The surface this binder covered was a patch of strands and loops on a bacterial CheW-like domain-containing protein, where greasy side chains and exposed backbone lay beside a few polar and charged groups. Every effect on binding described here, like every structure, was inferred by computation and never observed.

Target sequence: MRSEAPIHERTRGVLAYCVGGVWFGARVEEVAGLMQPERPAPLPHQREPLSGVIAFRGTMVPTFEIGSFLGIEPMRPSGQGYAVVLARGNDRFGVMVPEMPRLLPAREIREAELSTVDSELAEMIESVFESGDLRIHCLNYWSIINSIMPRAGTTPTAVTGG

Starting binder, a minibinder of 83 residues: SLEEIYKKLKKIDEKAEKLIEKKKYKKALKLLEENSDLYKKYQKELFKKQGDPNIIWNPDDPGTAPLAYYFQQKSFLENKLSQ

A model of the two together, with the target as the first chain:
């Protein structure tokens, strides 16, 4: 099980989740935590895909509905949604997903060619992993978030359903 | 205490895993459901220490592993038995 692969090419695993019959994911290296928050607190002038803020490690972290994030109709929450908290440096945000994610360790996945991604999703996908019959599309979360959060730019870019 | 609950949850996880390995899915789900209060109690105690409401998994804290196992396998078993 020990690998001699370079660290930058190896992931410790993928946290996978299903939306609309399609499997998406985040590499474990991008994940700061997984939780089941009761309800994100709303913000003034809140717009989709922003769903509010949650408390995480003593800070308030903005959250986004995964359906709106992907340009799919928002899913009605069952009251047991999950938040995948992603981090890069000092930046953190939560992605709300409707079903319990699966943690797929490195030994259960292999990276697949990106060229096999459907053109409709291709601009949002950073990498693809396979695990048994599952094909997991790891999103380019930071590119997507930069397109919808006003702090990095002067004008927010809304994610519109397709 | 938190460590006492952790040890109990680890034993439950191991028993559930053996049942799943033997494809005794209904028994495994029943075992997890019978102990759901203990898992939830552990979750609340972790929240007090970490400040993460309803924490399931922190990749930097091995103490969250029993919670991640519980939620993941319960979801797997429910899906398996609904088919």
């Amino acid at each position: 099980m020990r690998s001699e692969a370079p660290i930058h090419e190896r992931t410790r695993g993928v946290l996978a989740y299903c939306v609309g019959g399609v499997w998406f994911g985040a590499r474990v290296e991008e994940v700061a935590g997984l939780m089941q928050p009761e309800r994100p607190a709303p913000l003034p002038h809140q717009r989709e895909p922003l769903s509010g803020v949650i408390a995480f490690r003593g800070t308030m972290v903005p959250t986004f509905e995964i359906g709106s994030f992907l340009g799919i109709e928002p899913m009605r929450p069952s009251g047991q949604g999950y938040a995948v908290v992603l981090a890069r440096g000092n930046d953190r945000f939560g992605v709300m997903v409707p079903e319990m994610p699966r943690l797929l360790p490195a030994r259960e996945i292999r990276e697949a060619e990106l060229s096999t991604v459907d053109s409709e999703l291709a601009e949002m996908i950073e990498s693809v992993f396979e695990s048994g019959d599952l094909r997991i599309h790891c999103l380019n979360y930071w590119s997507i978030i930069n397109s919808i959060m006003p702090r990095a730019g002067t004008t927010p870019t809304a994610v519109t359903g397709g | 205490s938190l460590e006492e609950i952790y040890k109990k949850l680890k034993k439950i996880d191991e028993k559930a895993e053996k049942l799943i390995e033997k494809k005794k899915y209904k028994k495994a789900l029943k075992l997890l459901e019978e102990n759901s209060d203990l898992y939830k109690k552990y979750q609340k105690e972790l929240f007090k220490k970490q400040g993460d409401p309803n924490i399931i998994w922190n990749p930097d804290d091995p103490g969250t592993a029993p919670l991640a196992y519980y939620f993941q396998q319960k979801s797997f078993l429910e899906n398996k038995l609904s088919q």

The binder laid a loop, from Asp52 to Pro59, along the target's Leu34 to Gln36 and neighbouring residues, while its third helix met the target's Met100 and Leu103. We will compare each variant with the baseline, meaning the best design up to that point.

## Serine at 54

N54S was a predicted regression from the baseline. The binder's Asn54 had rested on the target's Gln36 and hydrogen-bonded to its backbone. Serine kept those interactions and added packing on the target's Met35, so the contacts did not explain the loss.

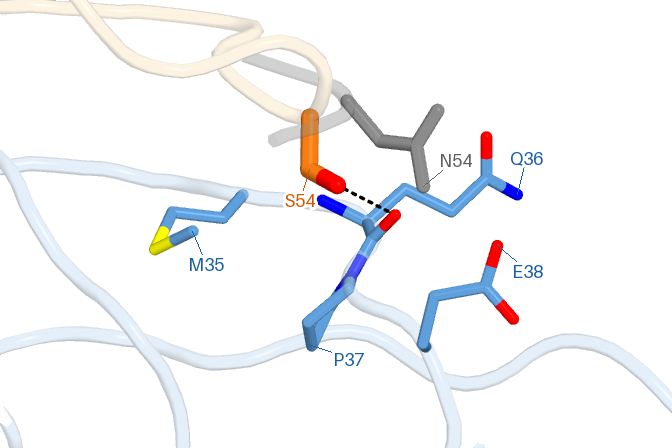
N54S near the target's Met35, Gln36 and Glu38, with the old side chain gray, the new one orange and target residues blue. In every panel, a dashed line is a polar contact in that particular model; only those that persist from model to model count as bonds in the text.

## Alanine at 56

The I56A variant was predicted to bind far less tightly than the baseline. The binder's Ile56 had paired its backbone with the target's Leu34 and nestled among Leu34, Met35, Gln36, Tyr82 and Met100. The variant could not be placed reliably, probably because a methyl group left that mostly greasy site underfilled.

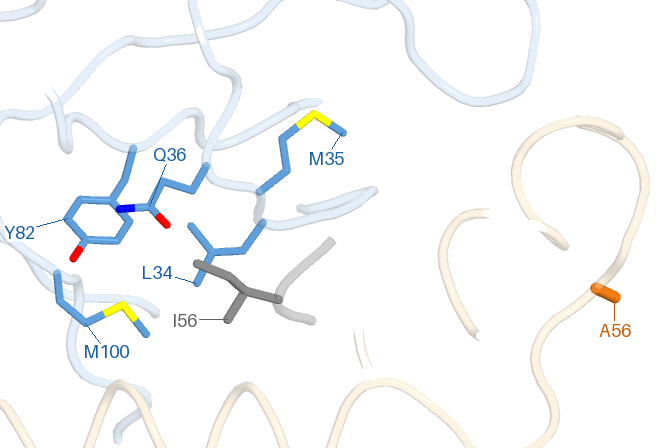
I56A laid onto the earlier pose, with the target's Leu34, Met35, Tyr82 and Met100.

## Serine at 72

The sequence containing Q72S bound much more loosely in the model. From the third helix, Gln72 had hydrogen-bonded to the backbone of the target's Leu103. Serine was presumably too short to span that gap, and no dependable pose emerged.

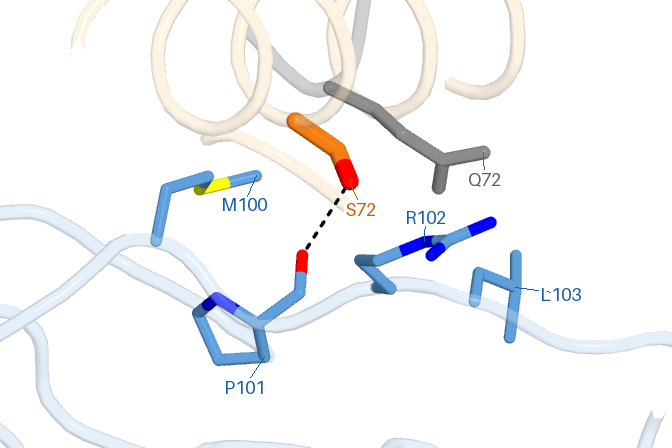
Q72S beside the target's Arg102 and Leu103.

## Valine at 55

I55V appeared to impair predicted binding. Either side chain at this loop position only grazed the target's Leu34 and Met35. Elsewhere, the binder's Asp52 lost its salt bridge to the target's Arg57, so the cost may have been indirect.

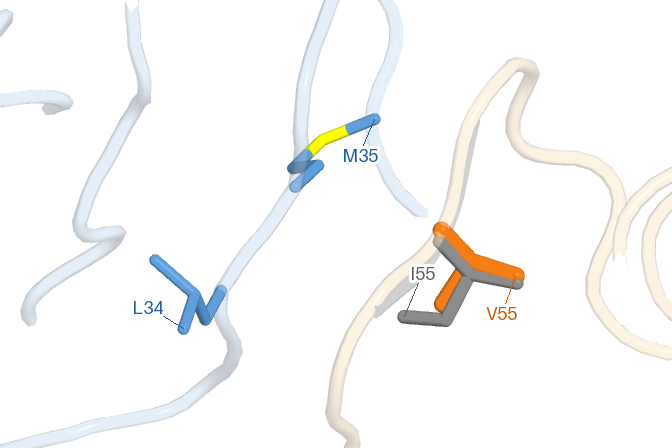
I55V beside the target's Leu34 and Met35.

## Leucine at 75

S75L was a large computed step down from the baseline. The helix's Ser75 had sat against the target's Met100. Leucine usually suits a methionine neighbour, but it left the binder's placement uncertain, perhaps for lack of room.

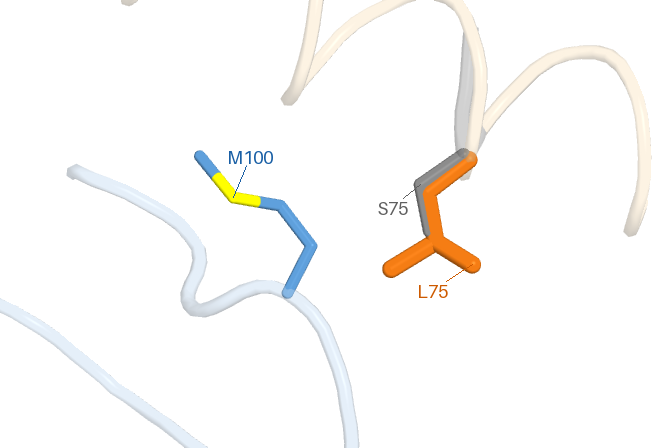
S75L laid onto the earlier pose, with the target's Met100.

## Glutamine at 54

The N54Q variant was expected to bind less tightly than the baseline. Glutamine offered the same amide on a longer arm, yet the fit against the target's Gln36 gave way to an uncertain pose. With serine also losing, asparagine's particular size and shape seemed to matter.

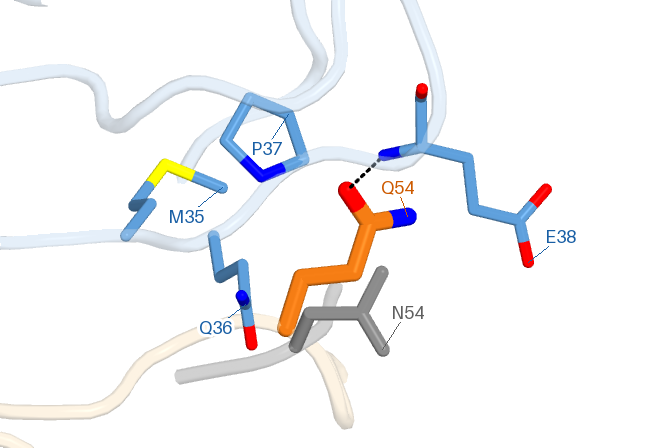
N54Q beside the target's Met35, Gln36 and Glu38.

## Glutamate at 71

The sequence containing F71E was modelled as binding more loosely. The helix's Phe71 had leaned on the target's Met100, and the variant had no trustworthy pose. A charged carboxylate was likely a poor partner for that nonpolar side chain.

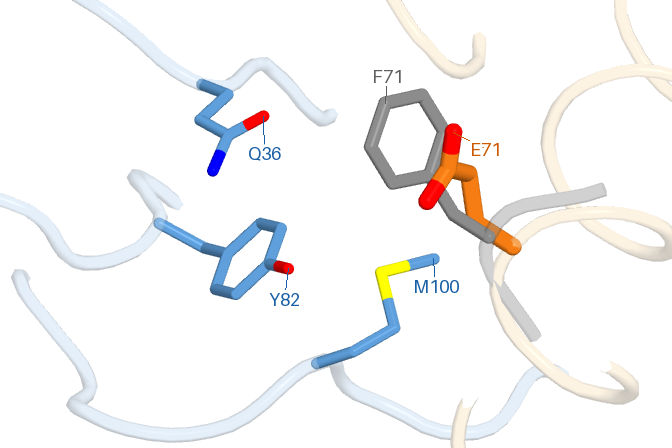
F71E near the target's Gln36, Tyr82 and Met100.

## Tryptophan at 59

P59W appeared to impair predicted binding severely. The loop's Pro59 had packed against the target's Val31, whereas the variant found no convincing position. Tryptophan may have crowded the site, or the loop may have needed proline's rigidity.

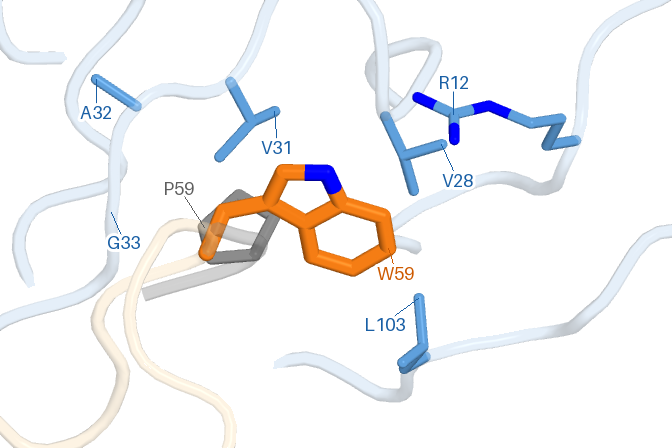
P59W near the target's Val28, Val31 and Ala32.

## Threonine at 51

G51T was a major predicted regression. The binder's Gly51 had merely brushed the target's Arg57 and Gly58, so lost contacts could hardly explain why the pose became uncertain. Glycine allows backbone angles that threonine resists, and the loop may have relied on them.

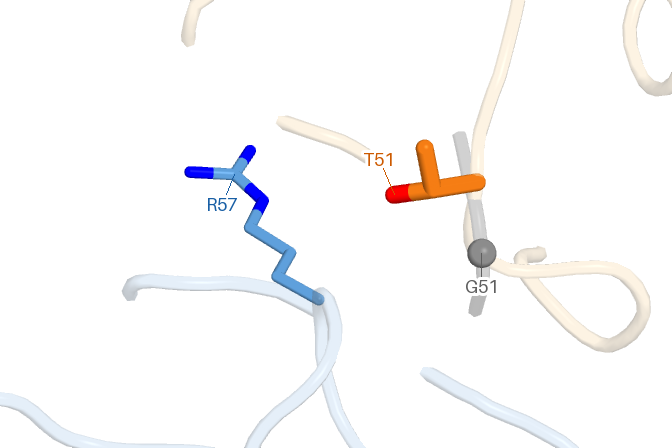
G51T beside the target's Arg57.

## Glutamine at 52

The D52Q variant was predicted to bind far more tightly than the baseline. The loop's Asp52 had packed on the target's Phe56, hydrogen-bonded to the backbone of Arg57 and formed a salt bridge with that arginine. Glutamine gave up the salt bridge, kept the rest, and added packing on the target's Met35 and a hydrogen bond to the backbone of Ala55.

Elsewhere, the binder's Gln43, Gln50 and Asn54 gained hydrogen bonds to the target's Gln36, Arg57 and Glu38, respectively. A longer, neutral side chain that could both donate and accept hydrogen bonds apparently outweighed the charge pair. D52Q joined the baseline.

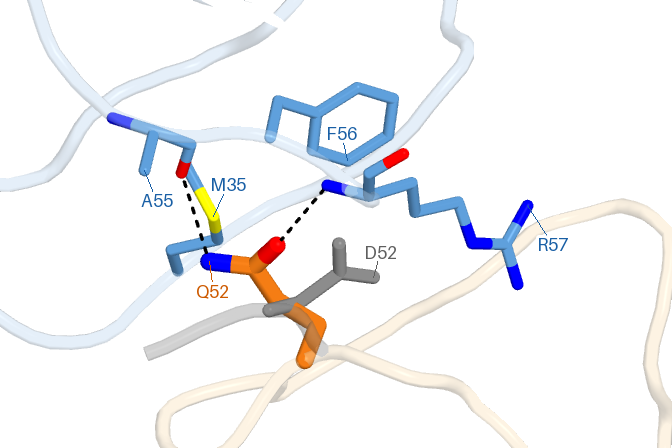
D52Q with the target's Met35, Ala55, Phe56 and Arg57.

## Aspartate at 58

The sequence containing N58D bound more loosely in the model. In the updated baseline, the loop's Asn58 only skimmed the target's Ala32 and Arg57. Aspartate formed a salt bridge with that arginine, and the binder's Ile55 gained packing on the target's Phe56 and Arg57. However, the new hydrogen bonds from the binder's Gln50 and Asn54 disappeared, as did Gln52's packing on the target's Met35. Those losses may have cost more than the bridge returned.

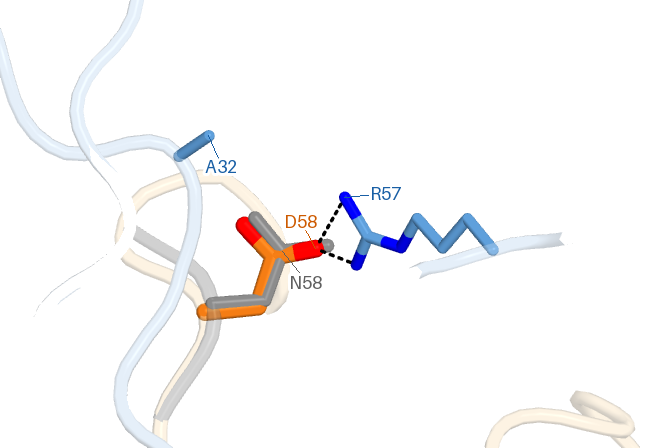
N58D beside the target's Ala32 and Arg57.

## Leucine at 56

I56L appeared to weaken predicted binding sharply. Leucine matched isoleucine in size and greasiness, yet gave no reliable pose at the site around the target's Leu34 and Tyr82. Shape probably mattered too: isoleucine branches next to the backbone, which favors an extended, strand-like conformation.

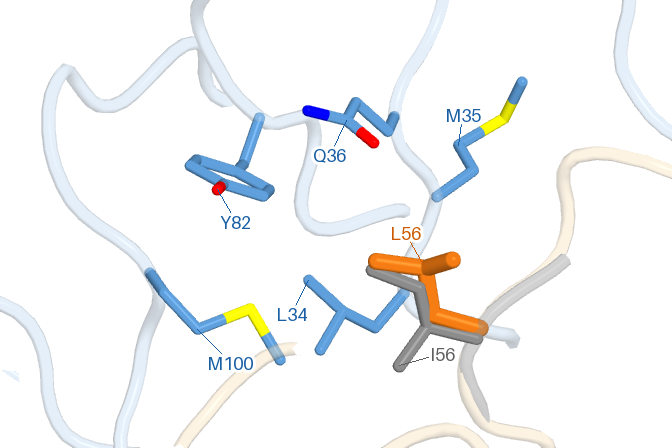
I56L among the target's Leu34, Met35, Tyr82 and Met100.

## Histidine at 56

I56H was a steep computed regression, again without a credible pose. A flat, polar ring was presumably a poor replacement for isoleucine against the target's Leu34, Met35 and Met100.

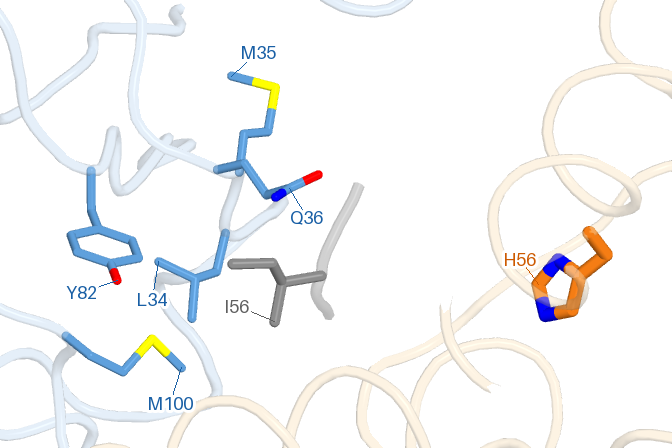
I56H laid onto the earlier pose, with the target's Leu34, Met35, Tyr82 and Met100.

## Glutamate at 71, alongside Gln52

The F71E variant was predicted to bind far less tightly than the current baseline. Here the binder's Phe71 had covered the target's Gln36 as well as Met100. Glutamate kept only the Met100 contact, suggesting again that a broad nonpolar ring suited this spot better than a charge.

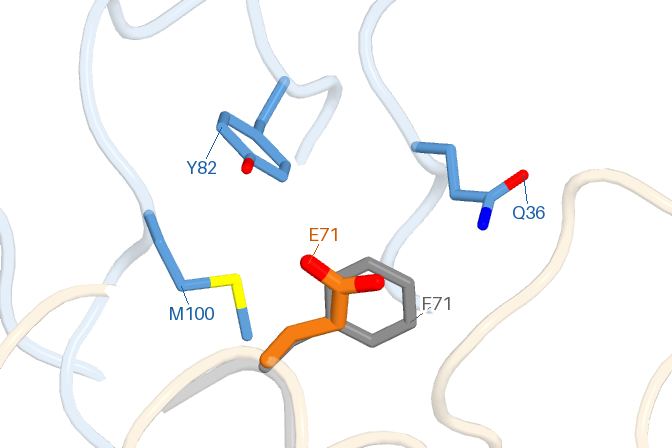
F71E near the target's Gln36, Tyr82 and Met100.

## Leucine at 68

The sequence containing A68L was modelled as binding more tightly. On the third helix, Ala68 had hardly reached the target's Met100. Leucine extended to the target's Leu103, plausibly burying more nonpolar surface. A68L was carried forward with D52Q.

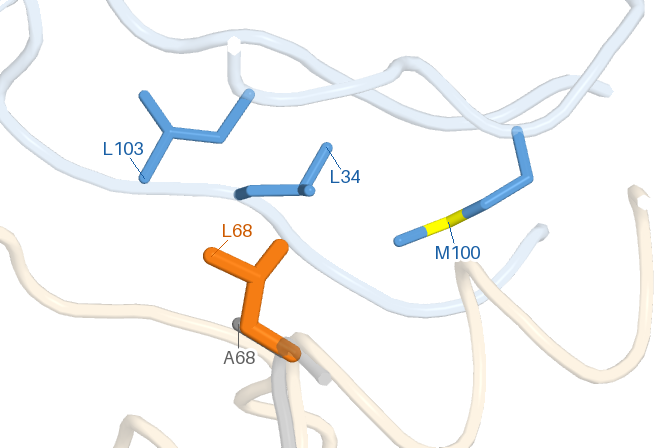
A68L near the target's Leu34, Met100 and Leu103.

## Tyrosine at 58

N58Y appeared to improve predicted binding. Where asparagine had made only glancing contact, tyrosine lay against the target's Phe56 and Arg57. Aromatic rings pack well with both phenylalanine and arginine, which may explain why tyrosine helped where aspartate had not. N58Y also entered the baseline.

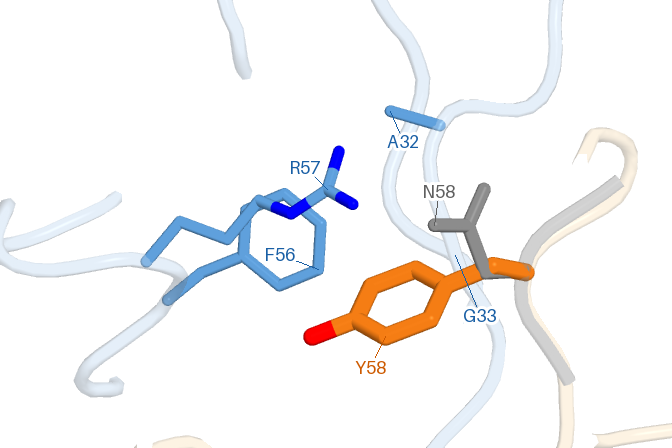
N58Y with the target's Ala32, Phe56 and Arg57.

## Valine at 55, alongside Tyr58

I55V brought essentially no predicted change from this baseline. Valine still grazed the target's Leu34 but no longer Met35, while the binder's Pro59 gained packing on the target's Ala32 and Asp60 a salt bridge with the target's Arg57. The edit's earlier cost thus seemed to depend on the surrounding sequence. Ile55 stayed.

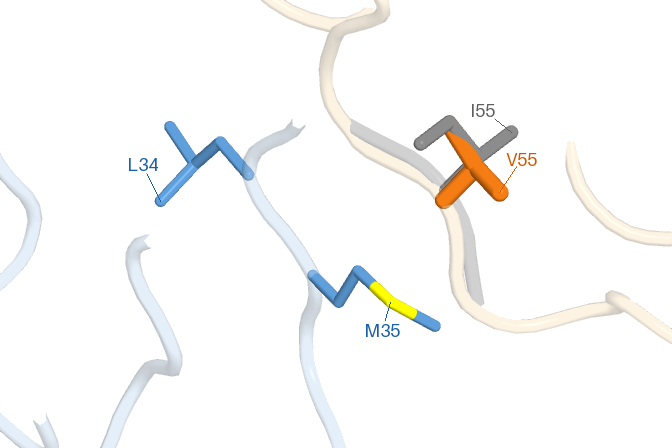
I55V beside the target's Leu34 and Met35.

## What the predictions favored

The best design combined D52Q, A68L and N58Y. It was predicted to bind far better than the start, with a confidently modelled interface.

Final binder: SLEEIYKKLKKIDEKAEKLIEKKKYKKALKLLEENSDLYKKYQKELFKKQGQPNIIWYPDDPGTAPLLYYFQQKSFLENKLSQ

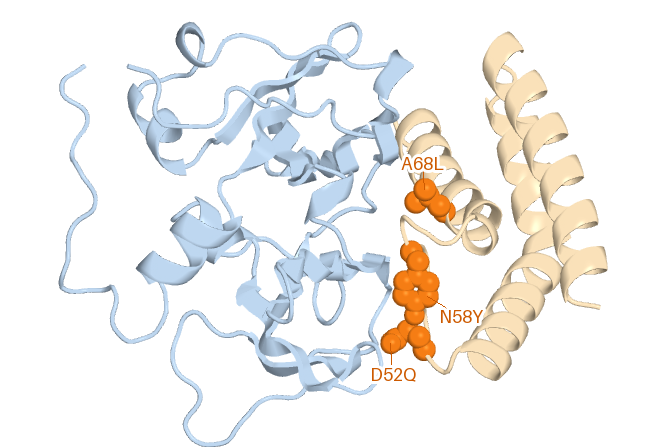
The final complex, with the target pale blue, the binder pale orange and side chains that differ from the start as orange spheres.

The predictions favored a binder loop whose backbone paired with the target's Leu34 and Gln36, with asparagine at 54 and isoleucine at 56. The binder's Trp57, never edited, covered the target's Leu15, Val28, Leu34 and Leu103. Around the target's Phe56 and Arg57, a neutral amide at binder position 52 and an aromatic ring at 58 fared better than aspartates, despite their salt bridges.

On the helix, the models preferred leucine at 68 and a long hydrogen-bonding glutamine at 72, both reaching the target's Leu103, with phenylalanine at 71 and a small serine at 75 against the target's Met100. They argued against a negative charge at 71, a shorter side chain at 72, extra bulk in place of the binder's Gly51, Pro59 or Ser75, and every replacement tried for its Asn54 and Ile56.